# Mutating a nanobody against a PilZ domain-containing protein

The target was a PilZ domain-containing protein from the Parcubacteria group.

Target sequence: MNHGDERRKSYRANCNLNVGVSGDGKEVRAESLDISETGFKLRSHRRFVPDTRYELSFTLSPEVANIDCVATVAWINKIDDPDIFLTGFTFSEMSQENLLKIRQFIEEKGNSQDDI

Starting nanobody, numbered sequentially along the chain: QVQLVESGGGLVQAGGSLRLSCVVSGSVFSDDNMGWYRQAPGKQRELVAAIFGGDITDYVDSVKGRFTISKDNAKKTVYLQMNSLKPEDTADYFCNLRYVEGFGDRVWGQGTQVTVSS

Backbone model:
């Protein structure tokens, strides 16, 4: 069995979300490149600290209320110079209400993903 | 299935050195994150050193300048060179893998004991 197939537990929808990441008394804006029910991948110029919890704030669409949650750094990859990082986040504290918003967003993306 | 096997632990005098090895079996990406964690009795497991995608490394402050993490992708092996060992470094040391593009899944080894006597 290919380990790649076992590494993903939920469907990921491609997206481009602006995400506020707060920790250590600072707030940084990052760009989400995907989202699932369990987490997402962010692109940023800041390297986040592994295993560290951060407060996240983002909006799935203009008509949906903002989501505030807590997520933990799962993995980090430096992908370019100057310092551009991809960071995998796993949602650690996510309300059921907000999880349902994410689930619906993923379903809507799956139904209408005609990607360029 | 990916498995991690640590080796190289043992008993060593304070001021001495040890080199831990972690051999990875199974399919992994060269950019998967690898790290060493340690756990002393009654304490939480803590990060000691990590090597991330793009070959960036991180260390807990208490080991900076004394410990070096490295990897050999051809051998699928991650090392922890531990110099100037102190009794406070006594712990079980665990190798850890985190999948790039994963959602928090972690693979752990069984651990190797390091005991530093004064």

All structures and binding effects here were computed rather than measured, and may be mistaken.

## 1. Glu101Tyr

Binder Glu101, in CDR3, formed salt bridges with target Arg12 and Lys41 and packed against Lys41 and Trp75. The Glu101Tyr change was predicted to hurt binding badly. No reliable pose emerged, perhaps because a neutral ring cannot replace a carboxylate between positive charges.

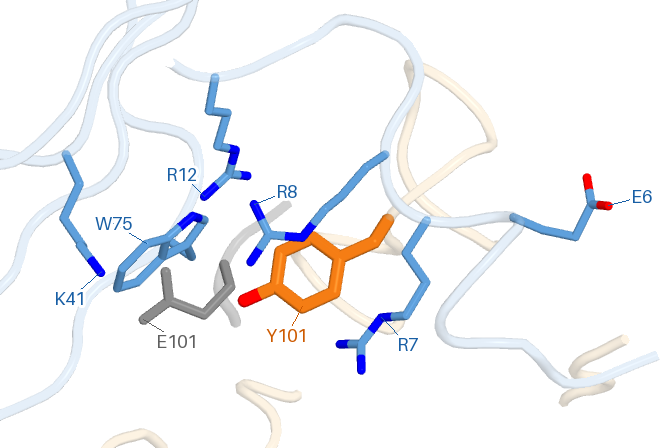
Glu101Tyr overlaid on the earlier pose, with the old side chain gray, the new one orange, and target residues including Arg12, Lys41 and Trp75 blue. The close-ups each come from a single predicted structure, whose polar contacts are dashed; the text goes by what most predictions agree on, which may be fewer bonds.

## 2. Tyr99Thr

Binder Tyr99, also in CDR3, rested against target Arg7. With threonine there, the binder was expected to be far looser than the working design. Its placement became uncertain, plausibly because threonine lacks a broad face for arginine to lie against.

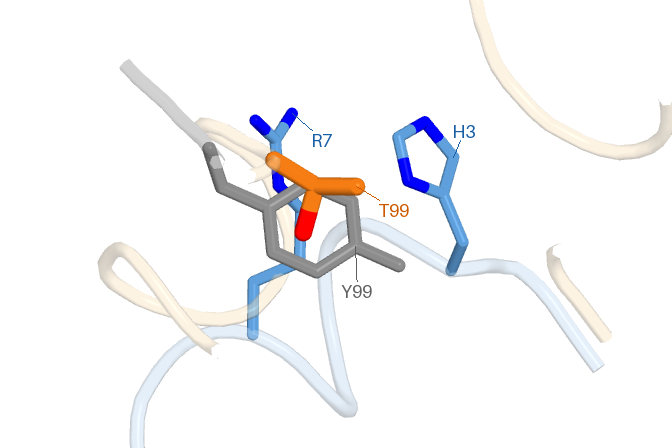
Tyr99Thr overlaid on the earlier pose, with target His3 and Arg7.

## 3. Glu101Gly

This mutation removed the binder side chain that bridged target Arg12 and Lys41. The modelled interface was worse than the working design's, again without a dependable pose. Both a large and a tiny neutral replacement had cost something, suggesting that the charge mattered.

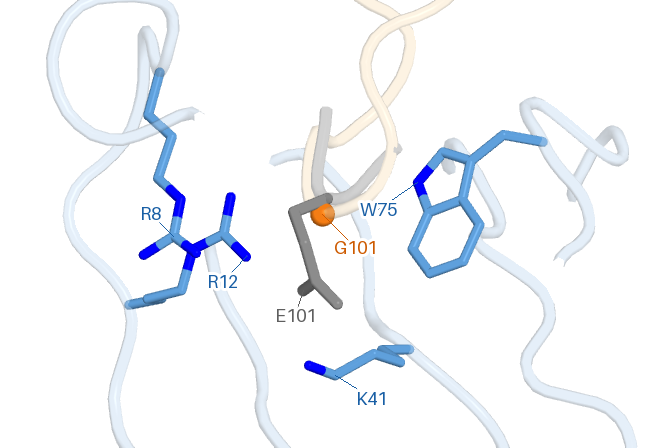
Glu101Gly with target Arg8, Arg12, Lys41 and Trp75.

## 4. Phe52Leu

In CDR2, binder Phe52 packed against target Pro50 and Ile76. Put simply, leucine was predicted to make the binder stick more tightly, and this became the working design. Leu52 touched the same residues, so the contacts alone did not explain the gain; a smaller hydrophobe may have fitted more comfortably.

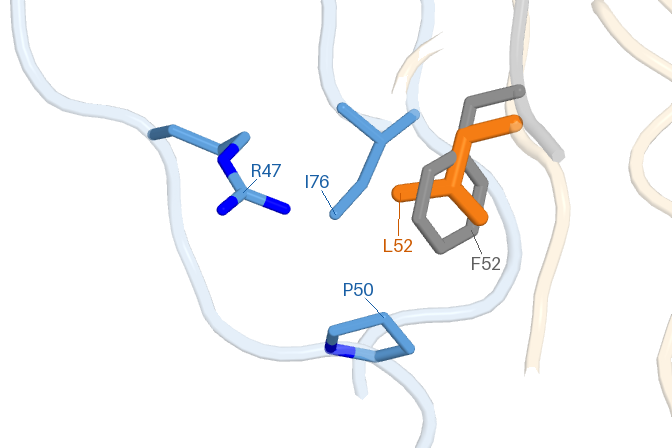
Phe52Leu with target Arg47, Pro50 and Ile76.

## 5. Arg106Phe

Binder Arg106, in CDR3, made a salt bridge with target Asp51. The change to phenylalanine was roughly neutral for predicted binding, and Arg106 stayed. Phe106 found no lasting partner, while binder Asp105 gained packing against target Lys9. The bridge seemed dispensable, perhaps because binder Arg98 also paired with Asp51.

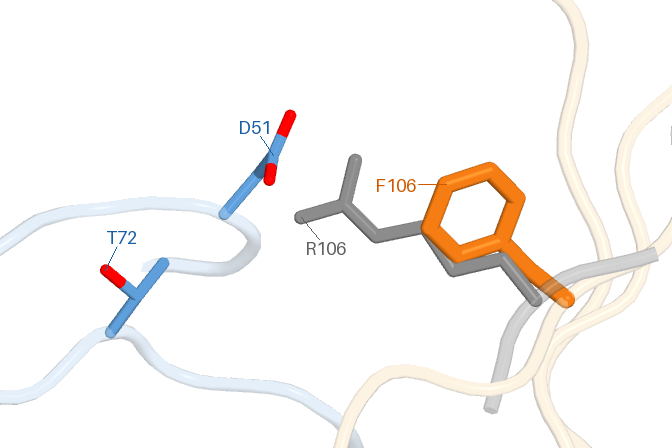
Arg106Phe with target Asp51 and Thr72.

## 6. Gly102Ser

Binder Gly102, in CDR3, hydrogen-bonded through its backbone to target Trp75. The serine version was expected to bind on par with the working design and was not kept. That bond survived, as it needed no side chain. Elsewhere, gains such as binder Asp105 pairing with target Lys9 may have offset a lost hydrogen bond from binder Gly54 to target Asn77.

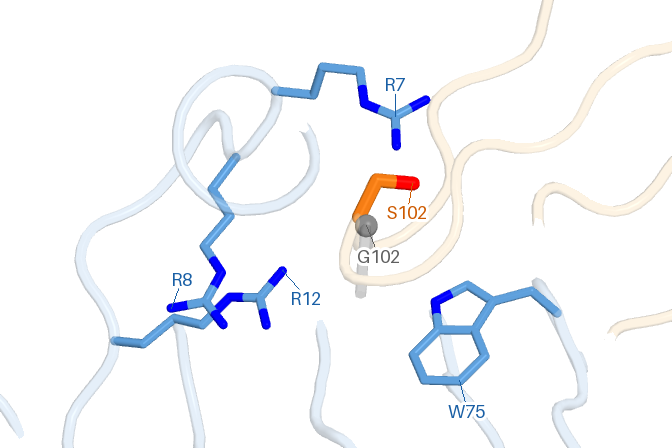
Gly102Ser with target Arg7, Arg8, Arg12 and Trp75.

## 7. Ile56Tyr

Binder Ile56, in CDR2, nestled against target Arg47, Lys78 and Phe85. With tyrosine, the computed interface was much worse than the working design's, and no convincing pose was found. The long, rigid ring may have overfilled a niche suited to a compact hydrophobe.

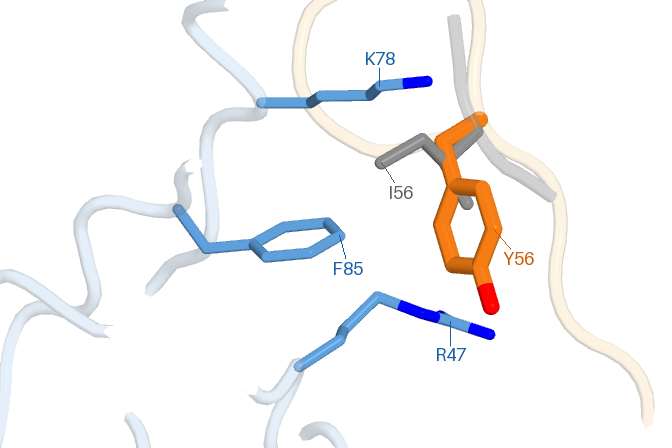
Ile56Tyr overlaid on the earlier pose, with target Arg47, Lys78 and Phe85.

## 8. Gly102Tyr

Here a large ring replaced the binder glycine whose backbone bonded to target Trp75. The mutation was predicted to make the binder stick less tightly. Yet Tyr102 kept that bond and added packing against target Arg7 and Arg8, while binder Arg98 reached the backbone of target Ala74. These contacts left the loss unexplained, though crowding was possible.

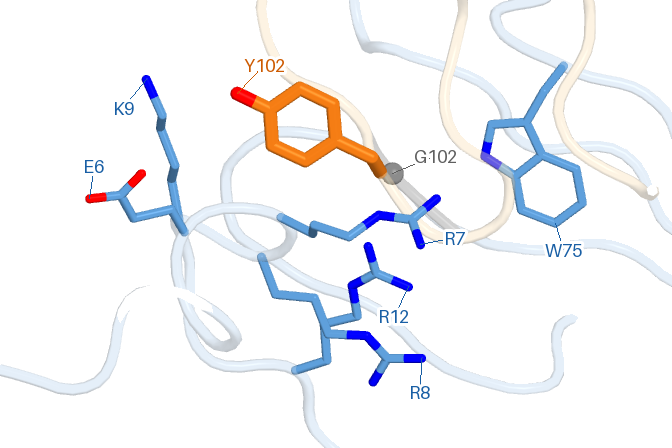
Gly102Tyr with nearby target residues, including Arg7, Arg8 and Trp75.

## 9. Gly102Ala

Alanine added just a methyl group to binder Gly102, the backbone partner of target Trp75. The change was about neutral for predicted binding, so glycine remained. The hydrogen bond persisted, and the position appeared to tolerate small side chains without rewarding them.

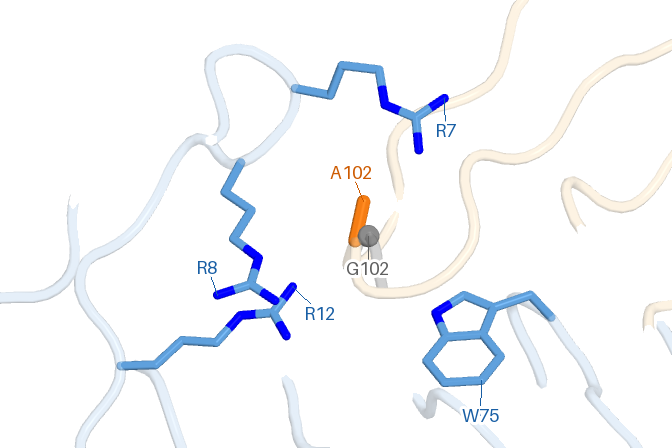
Gly102Ala with target Arg7, Arg8, Arg12 and Trp75.

## 10. Phe103Asp

Binder Phe103, in CDR3, lay against target Ser10 and Arg12, with its backbone bonded to Thr90. With aspartate, the binder was expected to be tighter than the working design, and the mutation was carried forward.

Asp103 kept the Thr90 bond and, on the target, packed against Arg8, hydrogen-bonded to the backbones of Lys9 and Ser10, and formed a salt bridge with Arg12. Binder Glu101 gave up Arg12 but also escaped the like charge of target Asp34. Binder Val100 and Asp105 gained bonds to target Arg7 and Lys9, respectively. A carboxylate probably suited this basic loop better than a nonpolar ring.

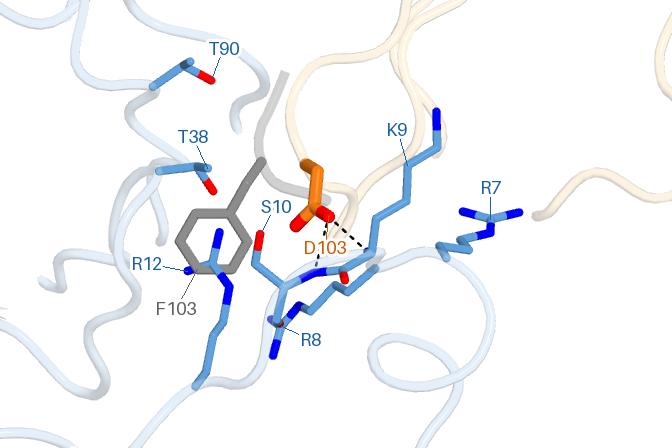
Phe103Asp with target Arg8, Lys9, Ser10, Arg12 and Thr90, among others.

## 11. Tyr99Phe

This mutation took the hydroxyl off the binder ring that lay against target Arg7. The modelled interface was about equal to the working design's, and Tyr99 was retained. Phe99 still packed against Arg7, suggesting that the ring did the work.

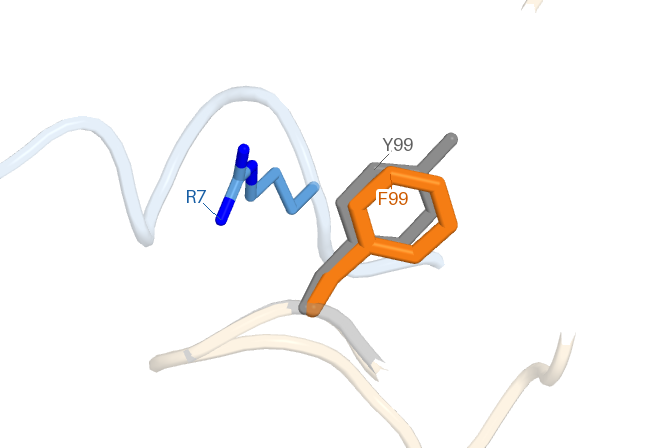
Tyr99Phe with target Arg7.

## 12. Arg98His

Binder Arg98, in CDR3, packed against and formed a salt bridge with target Asp51, and hydrogen-bonded to the backbone of Val73. Histidine was predicted to loosen the binder's grip. His98 contacted target Ala74 instead, and binder Val100 lost its packing against target Asn77. Shorter and mostly uncharged, histidine was probably unable to sustain the salt bridge.

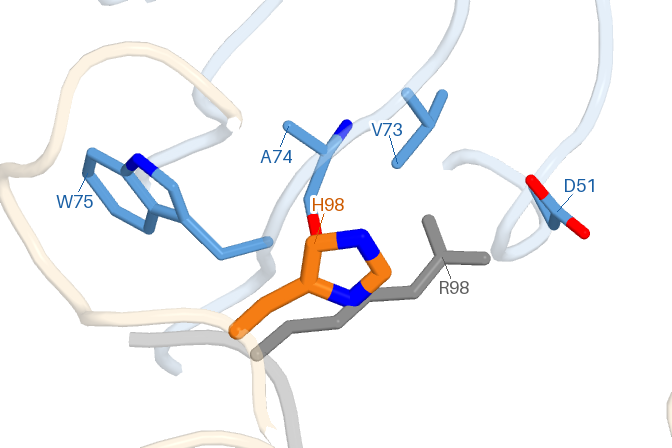
Arg98His with target Asp51, Val73, Ala74 and Trp75.

## 13. Arg98Lys

Lysine next replaced the same binder arginine, the partner of target Asp51 and Val73. The change left predicted binding about the same and was not adopted. Lys98 kept the salt bridge, though the Val73 bond disappeared, as did packing between binder Asp58 and target Pro50. A positive charge on a long side chain appeared to be the main requirement.

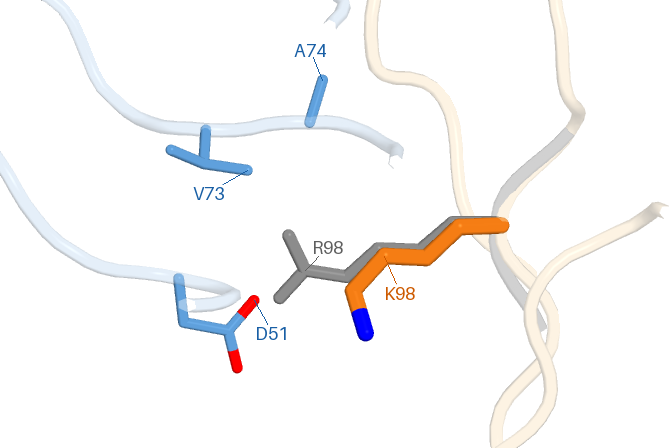
Arg98Lys with target Asp51, Val73 and Ala74.

## 14. Asp103Trp

Binder Asp103 engaged target Arg8, Lys9, Ser10, Arg12 and Thr90. The tryptophan version was expected to be looser than the working design. Trp103 retained only the packing against Arg8. Binder Glu101 recovered its salt bridge with target Arg12, but it and binder Val100 lost backbone bonds to the target. Like phenylalanine, tryptophan seemed a poor substitute for a carboxylate here.

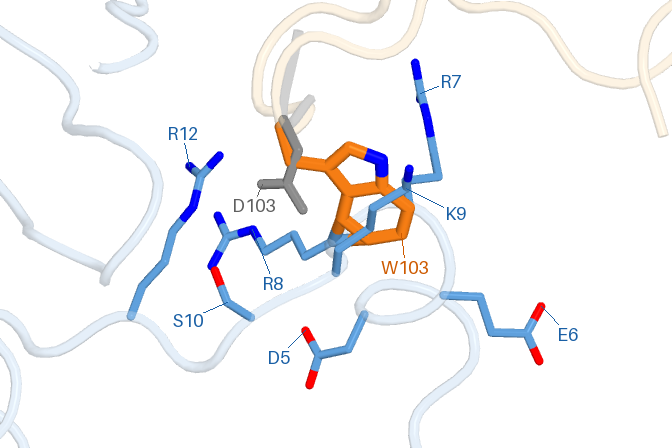
Asp103Trp with target residues including Arg8, Lys9, Ser10 and Arg12.

## 15. Tyr99Lys

Lysine replaced the binder tyrosine that packed against target Arg7. The computed interface was worse than the working design's. Lys99 merely grazed target Trp75, and binder Phe29 and Asp32 also lost their hold on Arg7; a new hydrogen bond from binder Asp103 to target Thr38 did not compensate. Losing the ring and adding a like charge may have dislodged the arginine.

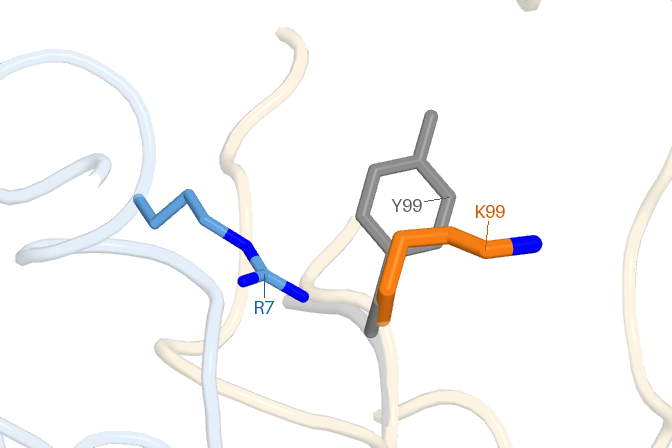
Tyr99Lys with target Arg7.

## 16. Asp58Tyr

Binder Asp58, in CDR2, formed a salt bridge with target Arg47 and touched Pro50. Tyrosine was predicted to make the binder stick more tightly, and it joined the working design. Tyr58 gave up the bridge but packed against target Val49 and Pro50. Covering this nonpolar patch was probably worth more than the ion pair.

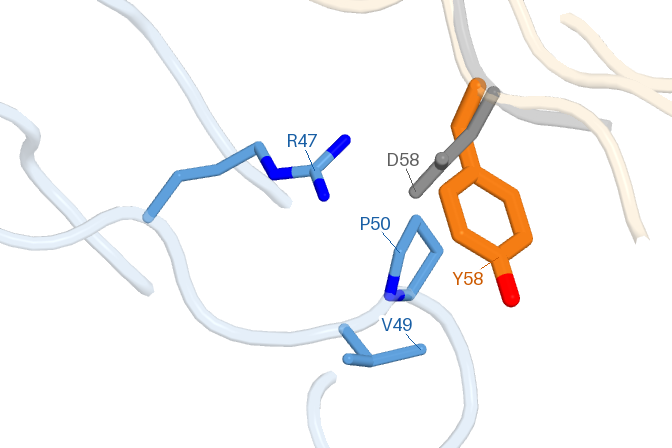
Asp58Tyr with target Arg47, Val49 and Pro50.

## What the predictions favor

The best design carried Phe52Leu/Asp58Tyr/Phe103Asp. It had a confidently modelled interface and was predicted to bind far better than the starting nanobody.

Final sequence: QVQLVESGGGLVQAGGSLRLSCVVSGSVFSDDNMGWYRQAPGKQRELVAAILGGDITYYVDSVKGRFTISKDNAKKTVYLQMNSLKPEDTADYFCNLRYVEGDGDRVWGQGTQVTVSS

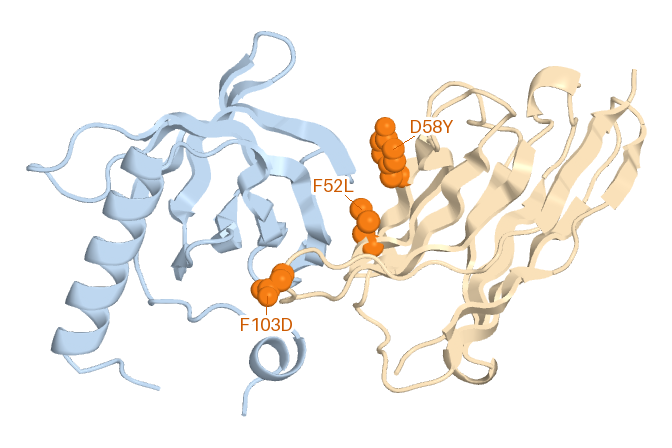
The final complex, with the target pale blue, the binder pale orange, and the Phe52Leu/Asp58Tyr/Phe103Asp side chains as orange spheres.

In CDR3, the predictions favored acids at binder positions 101 and 103, facing target Arg8, Arg12 and Lys41. They also favored tyrosine or phenylalanine at binder position 99 against target Arg7, and arginine or lysine at 98 against target Asp51. Binder position 102, whose backbone bonded to target Trp75, was best kept small, while binder Arg106 appeared replaceable.

In CDR2, they favored packing: binder Leu52 on target Pro50 and Ile76, binder Ile56 on target Arg47, Lys78 and Phe85, and binder Tyr58 on target Val49 and Pro50.

On the binder, they argued against bulky rings at positions 56, 101, 102 and 103, and against giving up the charge at 98 or 101 or the ring at 99.